A tyrosine on a loop is the landmark of this site on the target, a DUF3276 family protein from Spirochaetaceae. Nearby lie strands with hydrophobic side chains, bordered by charged residues. The binder is a helical minibinder of 91 residues. All structures here are computed rather than measured, so every effect on binding is a prediction.

Target sequence: MGKRGELFTEKLFSENGSKTYFFNVKENRFGDYFLNIVESSKNDNGRFDRYSIIVFEEDLDLFVSDFRKAATAAKEMDSEYMKELRTGSGKRVYTFHVKKSSRGDFNLIIGESRSNYSGSFQNESIKVFTEDLEKFLENFEKSVAFIESK

Starting binder: SAAAEARAEQLERLFKRRLTAHANEFKARADEAFARGRITEQQRQQRKQDTDDDANEVLWAFFIYLRRNPGATVADVEEFLQEYREYREQQ

Predicted structure:
């Protein structure tokens, strides 16, 4: 049985102060390494909502490849972009979406839909504003480098 | 192969059904502890959330195991279920 706990962490505050991102690498009790990207965002009521994306090591190469393409598209800020990555025979699906906001800038949205033990699907997404994208990518790459070193 | 995929699907269905039964048992224990005044409502809800989180963790580990081990059997199902039960009993 593997070690439980956090092996690596990086934190990023958004430029406008509304969001905090965490890039965690953890090991579950079965010895699987995974990347956990968390967004903590202040809502209109002044409370914080938490959104979480989980990527297991076995899916990491494909996830990283698609993430980098989406990040490049977001940096270019000229058109919307959409890519879907299916893993585990459809039991875990990631989406990478570059969407123009109502303000006119382009946001990167990373979604995950995963099957839970009771048979329903759990959906999560995180949003990265254009102004935060470079530092977000920097921290993402650090977390990936950490997993790859293990 | 189609036969290996069908077997894996059968094992997944069995695992989910048995795992659900175990998770429900642990949630019922949290309900009972609350009813007897041994824990707070906040602790009751936290125990239920932990039960679900741990069940999902073992489910994902089982899916990974099945992809790596086309020869998996009902014995493997029982092994993963036992790990879940033992872990929850420690909590």
């Amino acid at each position: 049985m593997g070690k439980r706990g956090e092996l690596f962490t990086e934190k990023l505050f958004s430029e406008n102060g509304s969001k905090t991102y965490f890039f965690n690498v953890k090991e579950n009790r079965f010895g699987d390494y995974f990347l956990n990207i968390v967004e903590s965002s202040k809502n209109d009521n002044g409370r914080f909502d938490r959104y979480s994306i989980i990527v297991f090591e076995e899916d990491l190469d494909l996830f990283v490849s698609d993430f980098r393409k989406a990040a490049t598209a977001a940096k270019e800020m000229d058109s919307e972009y959409m890519k879907e990555l299916r893993t585990g025979s459809g039991k875990r699906v990631y989406t990478f979406h570059v969407k123009k906001s109502s303000r006119g800038d382009f946001n990167l949205i990373i979604g995950e839909s995963r099957s839970n033990y009771s048979g329903s699907f759990q959906n999560e997404s995180i949003k990265v504003f254009t102004e935060d994208l470079e530092k977000f990518l920097e921290n993402f790459e650090k977390s990936v480098a950490f997993i790859e070193s293990k | 192969s189609a036969a290996a995929e069908a077997r894996a699907e059968q094992l997944e269905r069995l695992f989910k059904r048995r795992l659900t039964a175990h998770a429900n048992e642990f949630k019922a224990r949290a309900d009972e502890a609350f009813a007897r005044g041994r824990i707070t409502e906040q602790q009751r809800q936290q125990r239920k959330q932990d039960t679900d989180d741990d069940a999902n963790e073992v489910l994902w580990a089982f899916f990974i195991y099945l992809r790596r081990n086309p020869g998996a059997t009902v014995a493997d199902v029982e092994e993963f279920l036992q790990e879940y039960r033992e872990y929850r009993e420690q909590q």

That tyrosine, target Y117, is surrounded by binder L19, T20, A23 and K27 of helix 1 and D52, A55, N56 and L59 of helix 2. Helix 2 continues across the target's strands, and helix 3 meets target R4, R29 and F30. Each candidate is made from the best design so far, called the template, and compared with it.

The first candidate, L19H with A55L, is predicted to hurt binding severely. Both original residues rest against target Y117, from helices 1 and 2, and the mutant cannot be placed reliably on the target. A polar histidine may suit the ring poorly, or the larger leucine may crowd it.

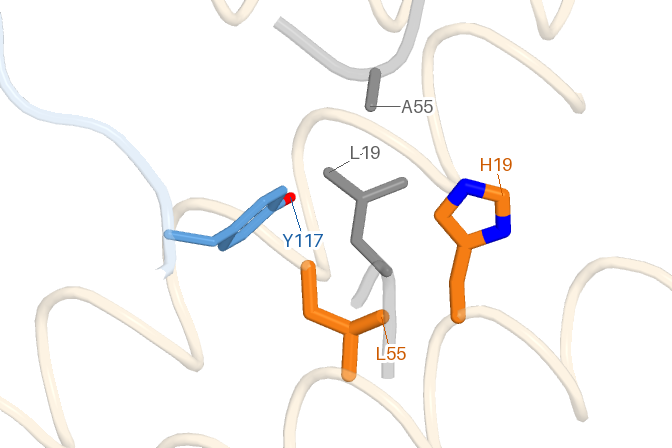
L19H and A55L beside target Y117, with old side chains in gray, new ones in orange and target residues in blue. Here and below, any dashes link polar atoms that lie close in one sampled model; the text follows the consensus of the predictions, so the two can differ.

What E57D with E83Y does to predicted binding is essentially nothing. The shorter acid on helix 2 exchanges target N28 for M1, while the tyrosine on helix 3 keeps target M1 and exchanges F30 for R29. These trades appear to balance, and the template stays.

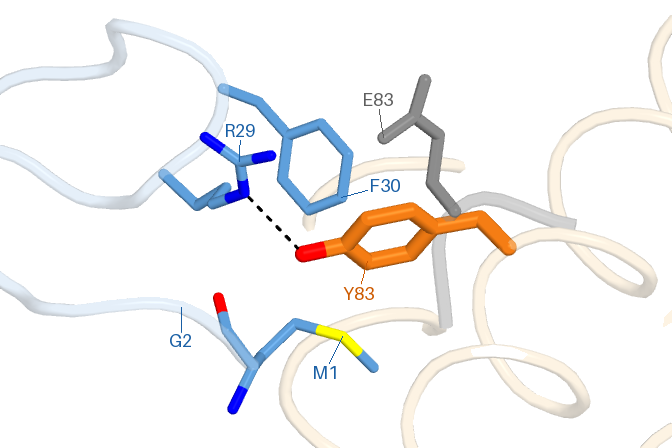
E83Y with target M1, G2, R29 and F30.

The complex bearing A23L and R68E is expected to be much looser than the template's, and no dependable arrangement emerges. Binder A23 lies against target Y117, where leucine may not fit. Binder R68, on helix 2, only grazes target D32 and E58, but a glutamate there could repel both acids.

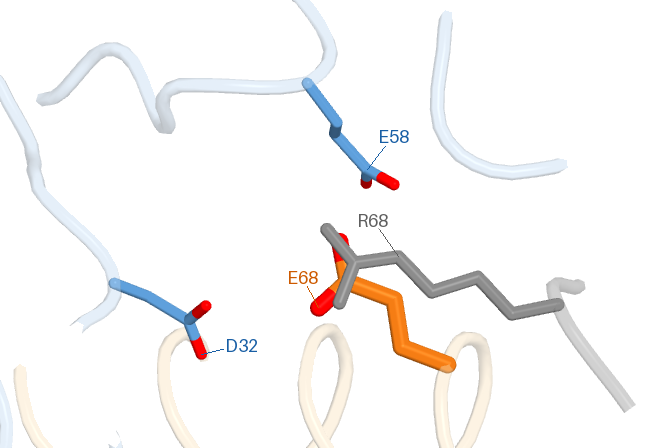
R68E near target D32 and E58.

Relative to the template, E12Q makes a far poorer predicted binder. This helix 1 glutamate forms a salt bridge with target K91, and with glutamine the binder's placement becomes uncertain. Since glutamine keeps roughly the same shape, the missing charge is the likely cause.

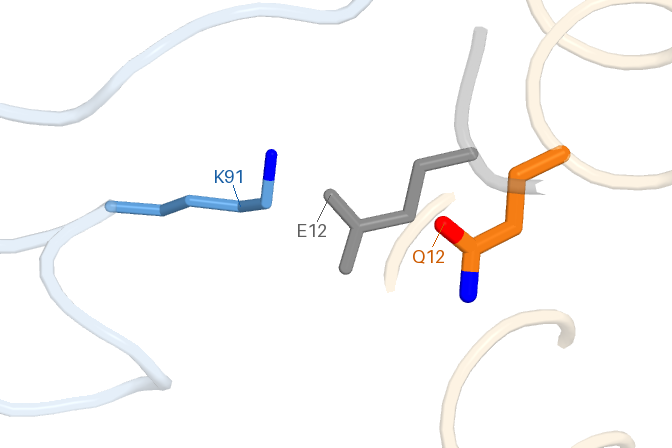
E12Q beside target K91.

The R67K candidate, set against the template, is computed to be an equivalent binder and is not kept. Arginine on helix 2 forms a salt bridge with target E58, which lysine scarcely reaches. This bridge seems to matter less than the one to target K91.

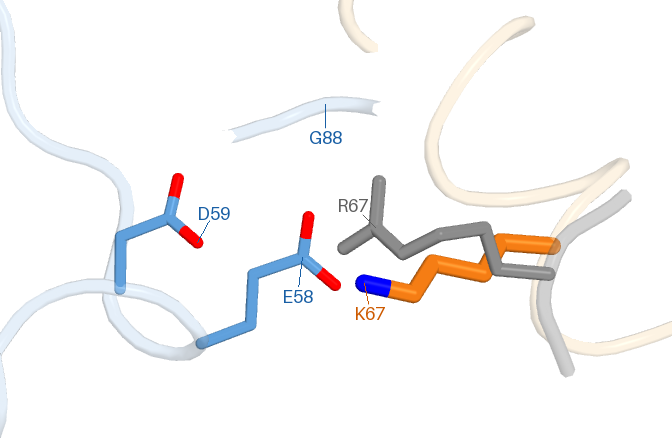
R67K with target E58, D59 and G88.

T20A with Y87R seems, in the model, to hurt binding, and leaves the docking unsettled. Binder T20 originally touches target Y117, while Y87 on helix 3 lies against target R4 and R29 and hydrogen-bonds to R4. Alanine offers less packing surface, and arginine would bring like charges together, so either could be responsible.

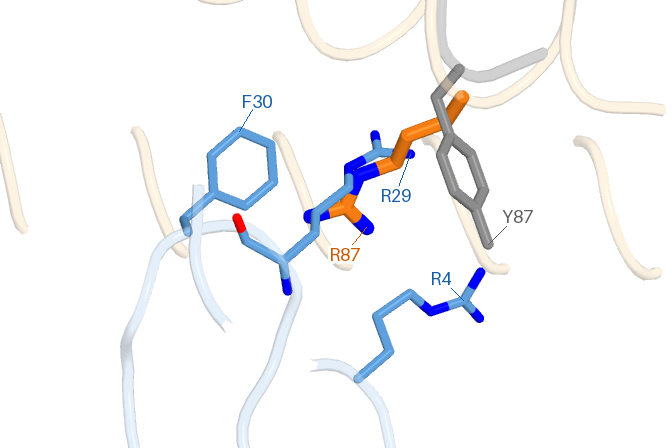
Y87R laid onto the earlier design's pose, with target R4, R29 and F30.

What V58L does to modelled binding is next to nothing, so the template stands. Valine on helix 2 touches target F30, whereas leucine finds no lasting partner. A new salt bridge from binder E83 to target R29 may offset the loss.

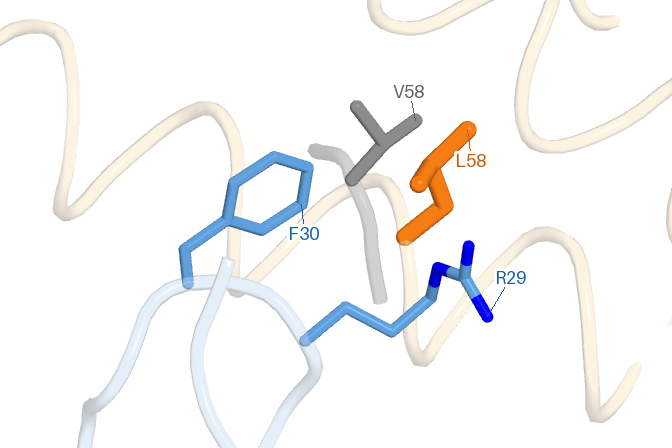
V58L near target R29 and F30.

The complex bearing A61L and R67I is predicted to be looser than the template's. Binder A61, on helix 2, had touched target F30, and R67 had paired with target E58. Isoleucine cannot form that salt bridge, but without a trustworthy structure of the mutant complex, the contacts cannot show which mutation is at fault.

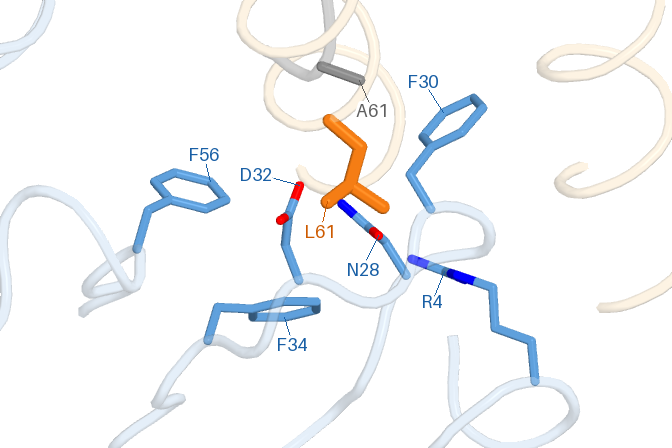
A61L among target N28, F30, D32, F34 and F56.

Relative to the template, E57Q with F63R makes an equivalent predicted binder, and neither is retained. On helix 2, glutamine leaves target N28 for F34 and I54. Arginine keeps the phenylalanine's contact with target K91 and adds hydrogen bonds to target S115, but its positive charge beside that lysine may cancel the gain.

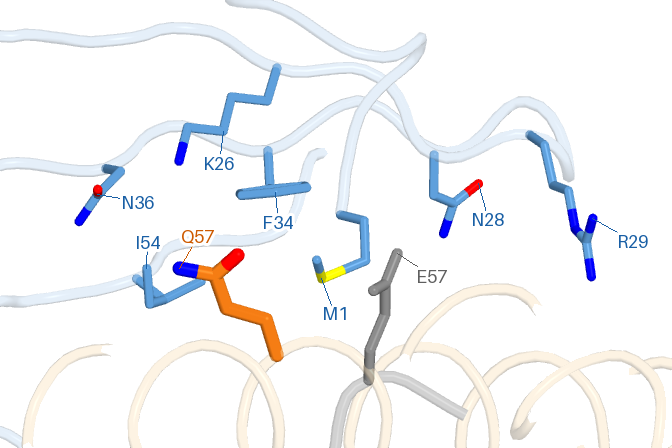
E57Q with target K26, N28, F34 and I54.

The A61F candidate, set against the template, is a stronger predicted binder. Where alanine touched the target's loop residue F30, phenylalanine reaches N28, F34 and F56 on its strands, and binder E83 gains a salt bridge to target R29. The ring probably fills unused space against an aromatic patch, which suggests that bulk alone does not explain the earlier result with leucine. This candidate becomes the template.

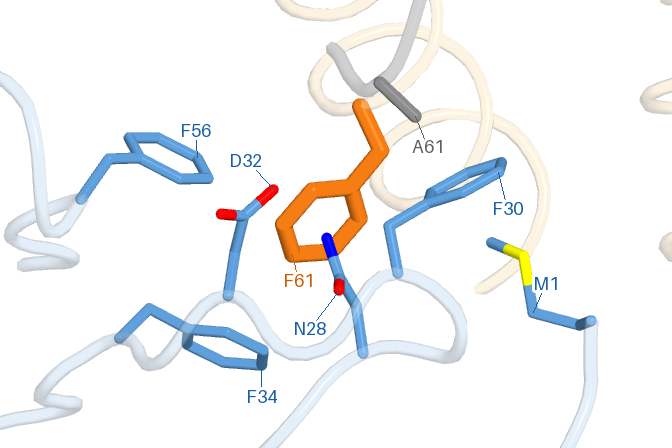
A61F among target N28, F30, F34 and F56.

K16M with V58S is predicted to help binding. On helix 1, a lysine that only brushed the target's tyrosine loop becomes a methionine lying against Y117. Binder V58, which touches target M1 in this template, becomes a serine hydrogen-bonded to target R4. Binder E57 also gains a salt bridge to target K26 and contact with F34. Added packing and better polar pairing may both contribute, and the two mutations enter the template together.

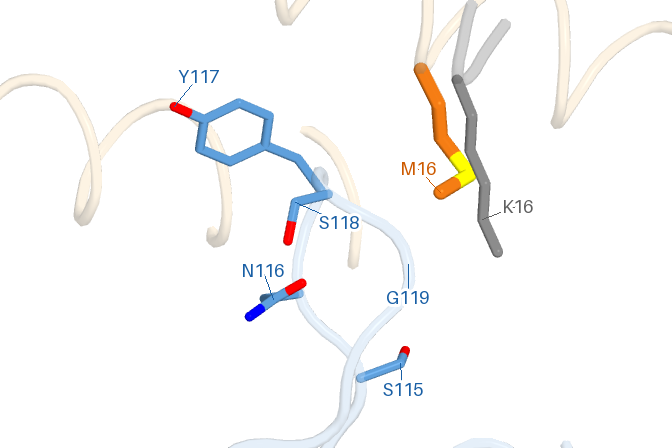
K16M beside target N116, Y117 and S118.

What S58Y with E79Y does to predicted binding is reduce it sharply. Both tyrosines settle on target F30, giving up the serine's hydrogen bond to target R4 and the helix 3 glutamate's salt bridge to target R29. Binder E57 loses its bridge to target K26 as well. Aromatic packing seems a poor exchange for polar partners along this basic edge.

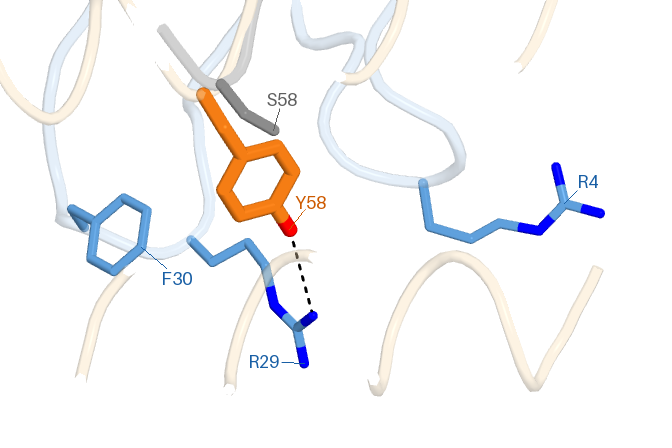
S58Y with target R4, R29 and F30.

The complex bearing N56Y is expected to be far looser than the template's. The asparagine fits against target N116 and hydrogen-bonds to the backbone of Y117, while the mutant finds no convincing position. Tyrosine is probably too large to reproduce so close an approach to the main chain.

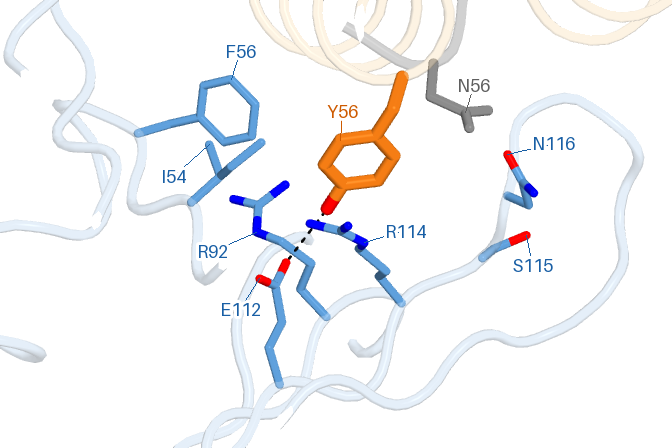
N56Y near target R114, S115 and N116.

Relative to the template, D52M with D54I makes a poorer predicted binder. Methionine still touches target Y117, but the hydrogen bonds to that tyrosine from binder D52 and K27 disappear. Binder position 54, previously just within reach of target R4, gains a backbone hydrogen bond to it. The tyrosine's lost polar partners are a plausible cause, though neither mutation is tested alone.

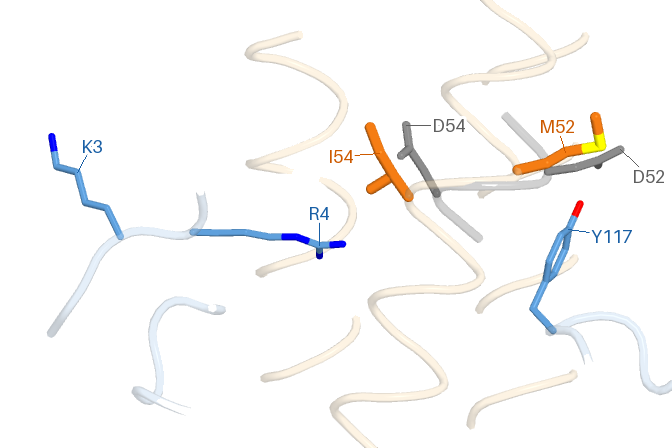
D52M and D54I with target K3, R4 and Y117.

The D50Y candidate, set against the template, is computed to be a weaker binder. Neither residue at this helix 2 position holds a lasting contact with the target, yet binder E57 loses target K26 and F34, and binder S58 loses its hydrogen bond to target R4. The effect appears indirect, perhaps through removal of negative charge near a basic region.

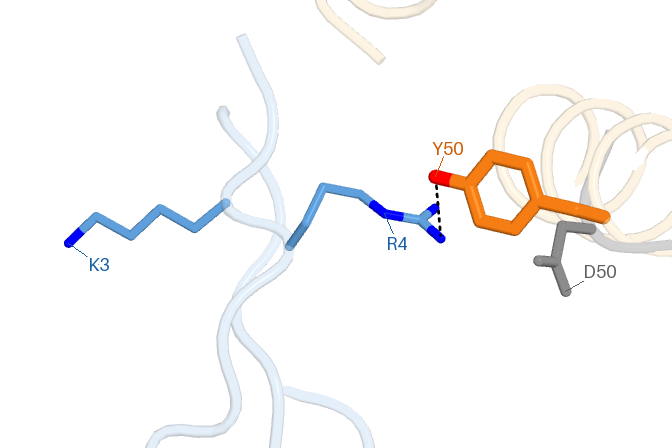
D50Y with target K3 and R4.

D53Q with D54Y seems, by prediction, to hurt binding. Before and after, binder position 53 has no settled partner and position 54 only skims target R4, so the contacts do not explain the result. Like the previous two candidates, this one removes negative charge from helix 2.

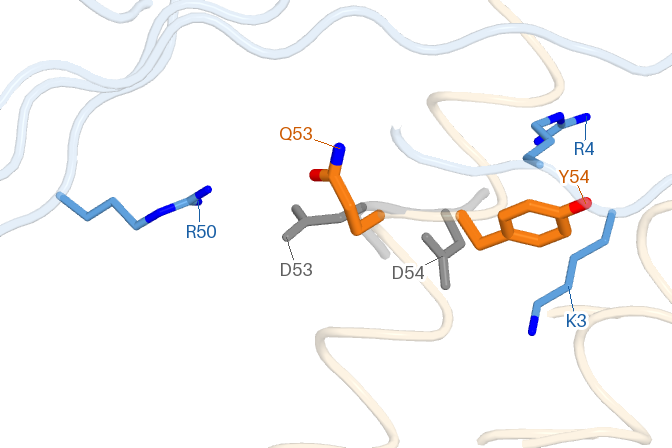
D54Y and D53Q with target K3, R4 and R50.

What W60Y with R67H does to predicted binding is improve it. Tyrosine retains the tryptophan's packing against target I54, F56 and R114, adds F34, and hydrogen-bonds to R114 in place of the S115 backbone. Histidine rests against target E58 without the former salt bridge. Binder F63 now reaches target F56, and binder I64 reaches target F34 and E57. The smaller side chains may let helix 2 settle more closely, although their separate shares are unknown. Both are kept.

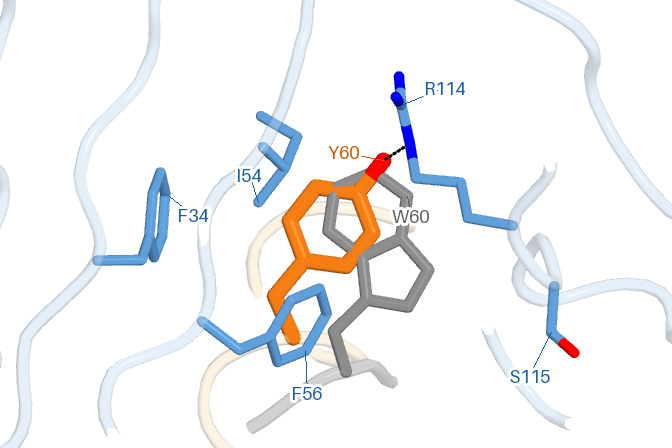
W60Y among target F34, I54, F56, R114 and S115.

This last candidate is the best overall. It carries K16M, V58S, W60Y, A61F and R67H, has a confidently modelled interface, and is predicted to bind far better than the starting design.

Final binder: SAAAEARAEQLERLFMRRLTAHANEFKARADEAFARGRITEQQRQQRKQDTDDDANESLYFFFIYLHRNPGATVADVEEFLQEYREYREQQ

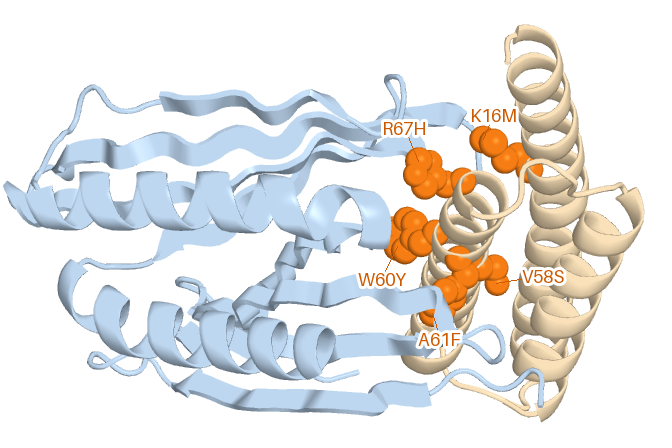
The whole final complex, with the target in pale blue, the binder in pale orange and side chains that differ from the start as orange spheres.

The predictions favor a binder that encloses target Y117 snugly, with L19, T20 and L59 for packing, small alanines at 23 and 55, hydrogen bonds from K27 and D52, and a compact N56 against the loop's backbone. Binder M16 is less certain, since it arrives with another mutation and shows no steady contact in the final complex. Over target F34, I54 and F56, they favor aromatic rings at binder positions 60 and 61, supported by F63 and I64. Phenylalanine at 61 is the only gain traced to a single mutation.

Around these patches, the predictions favor complementary polar groups: binder E12 for target K91, binder E57, S58, E79 and E83 for the basic edge of target R4, K26 and R29, and binder R68 for target D32 and E57. Binder position 67 can do without its salt bridge. They argue against crowding the tyrosine loop, neutralizing binder E12, stripping acids from binder positions 50 to 54, and trading the polar pair at 58 and 79 for aromatic bulk.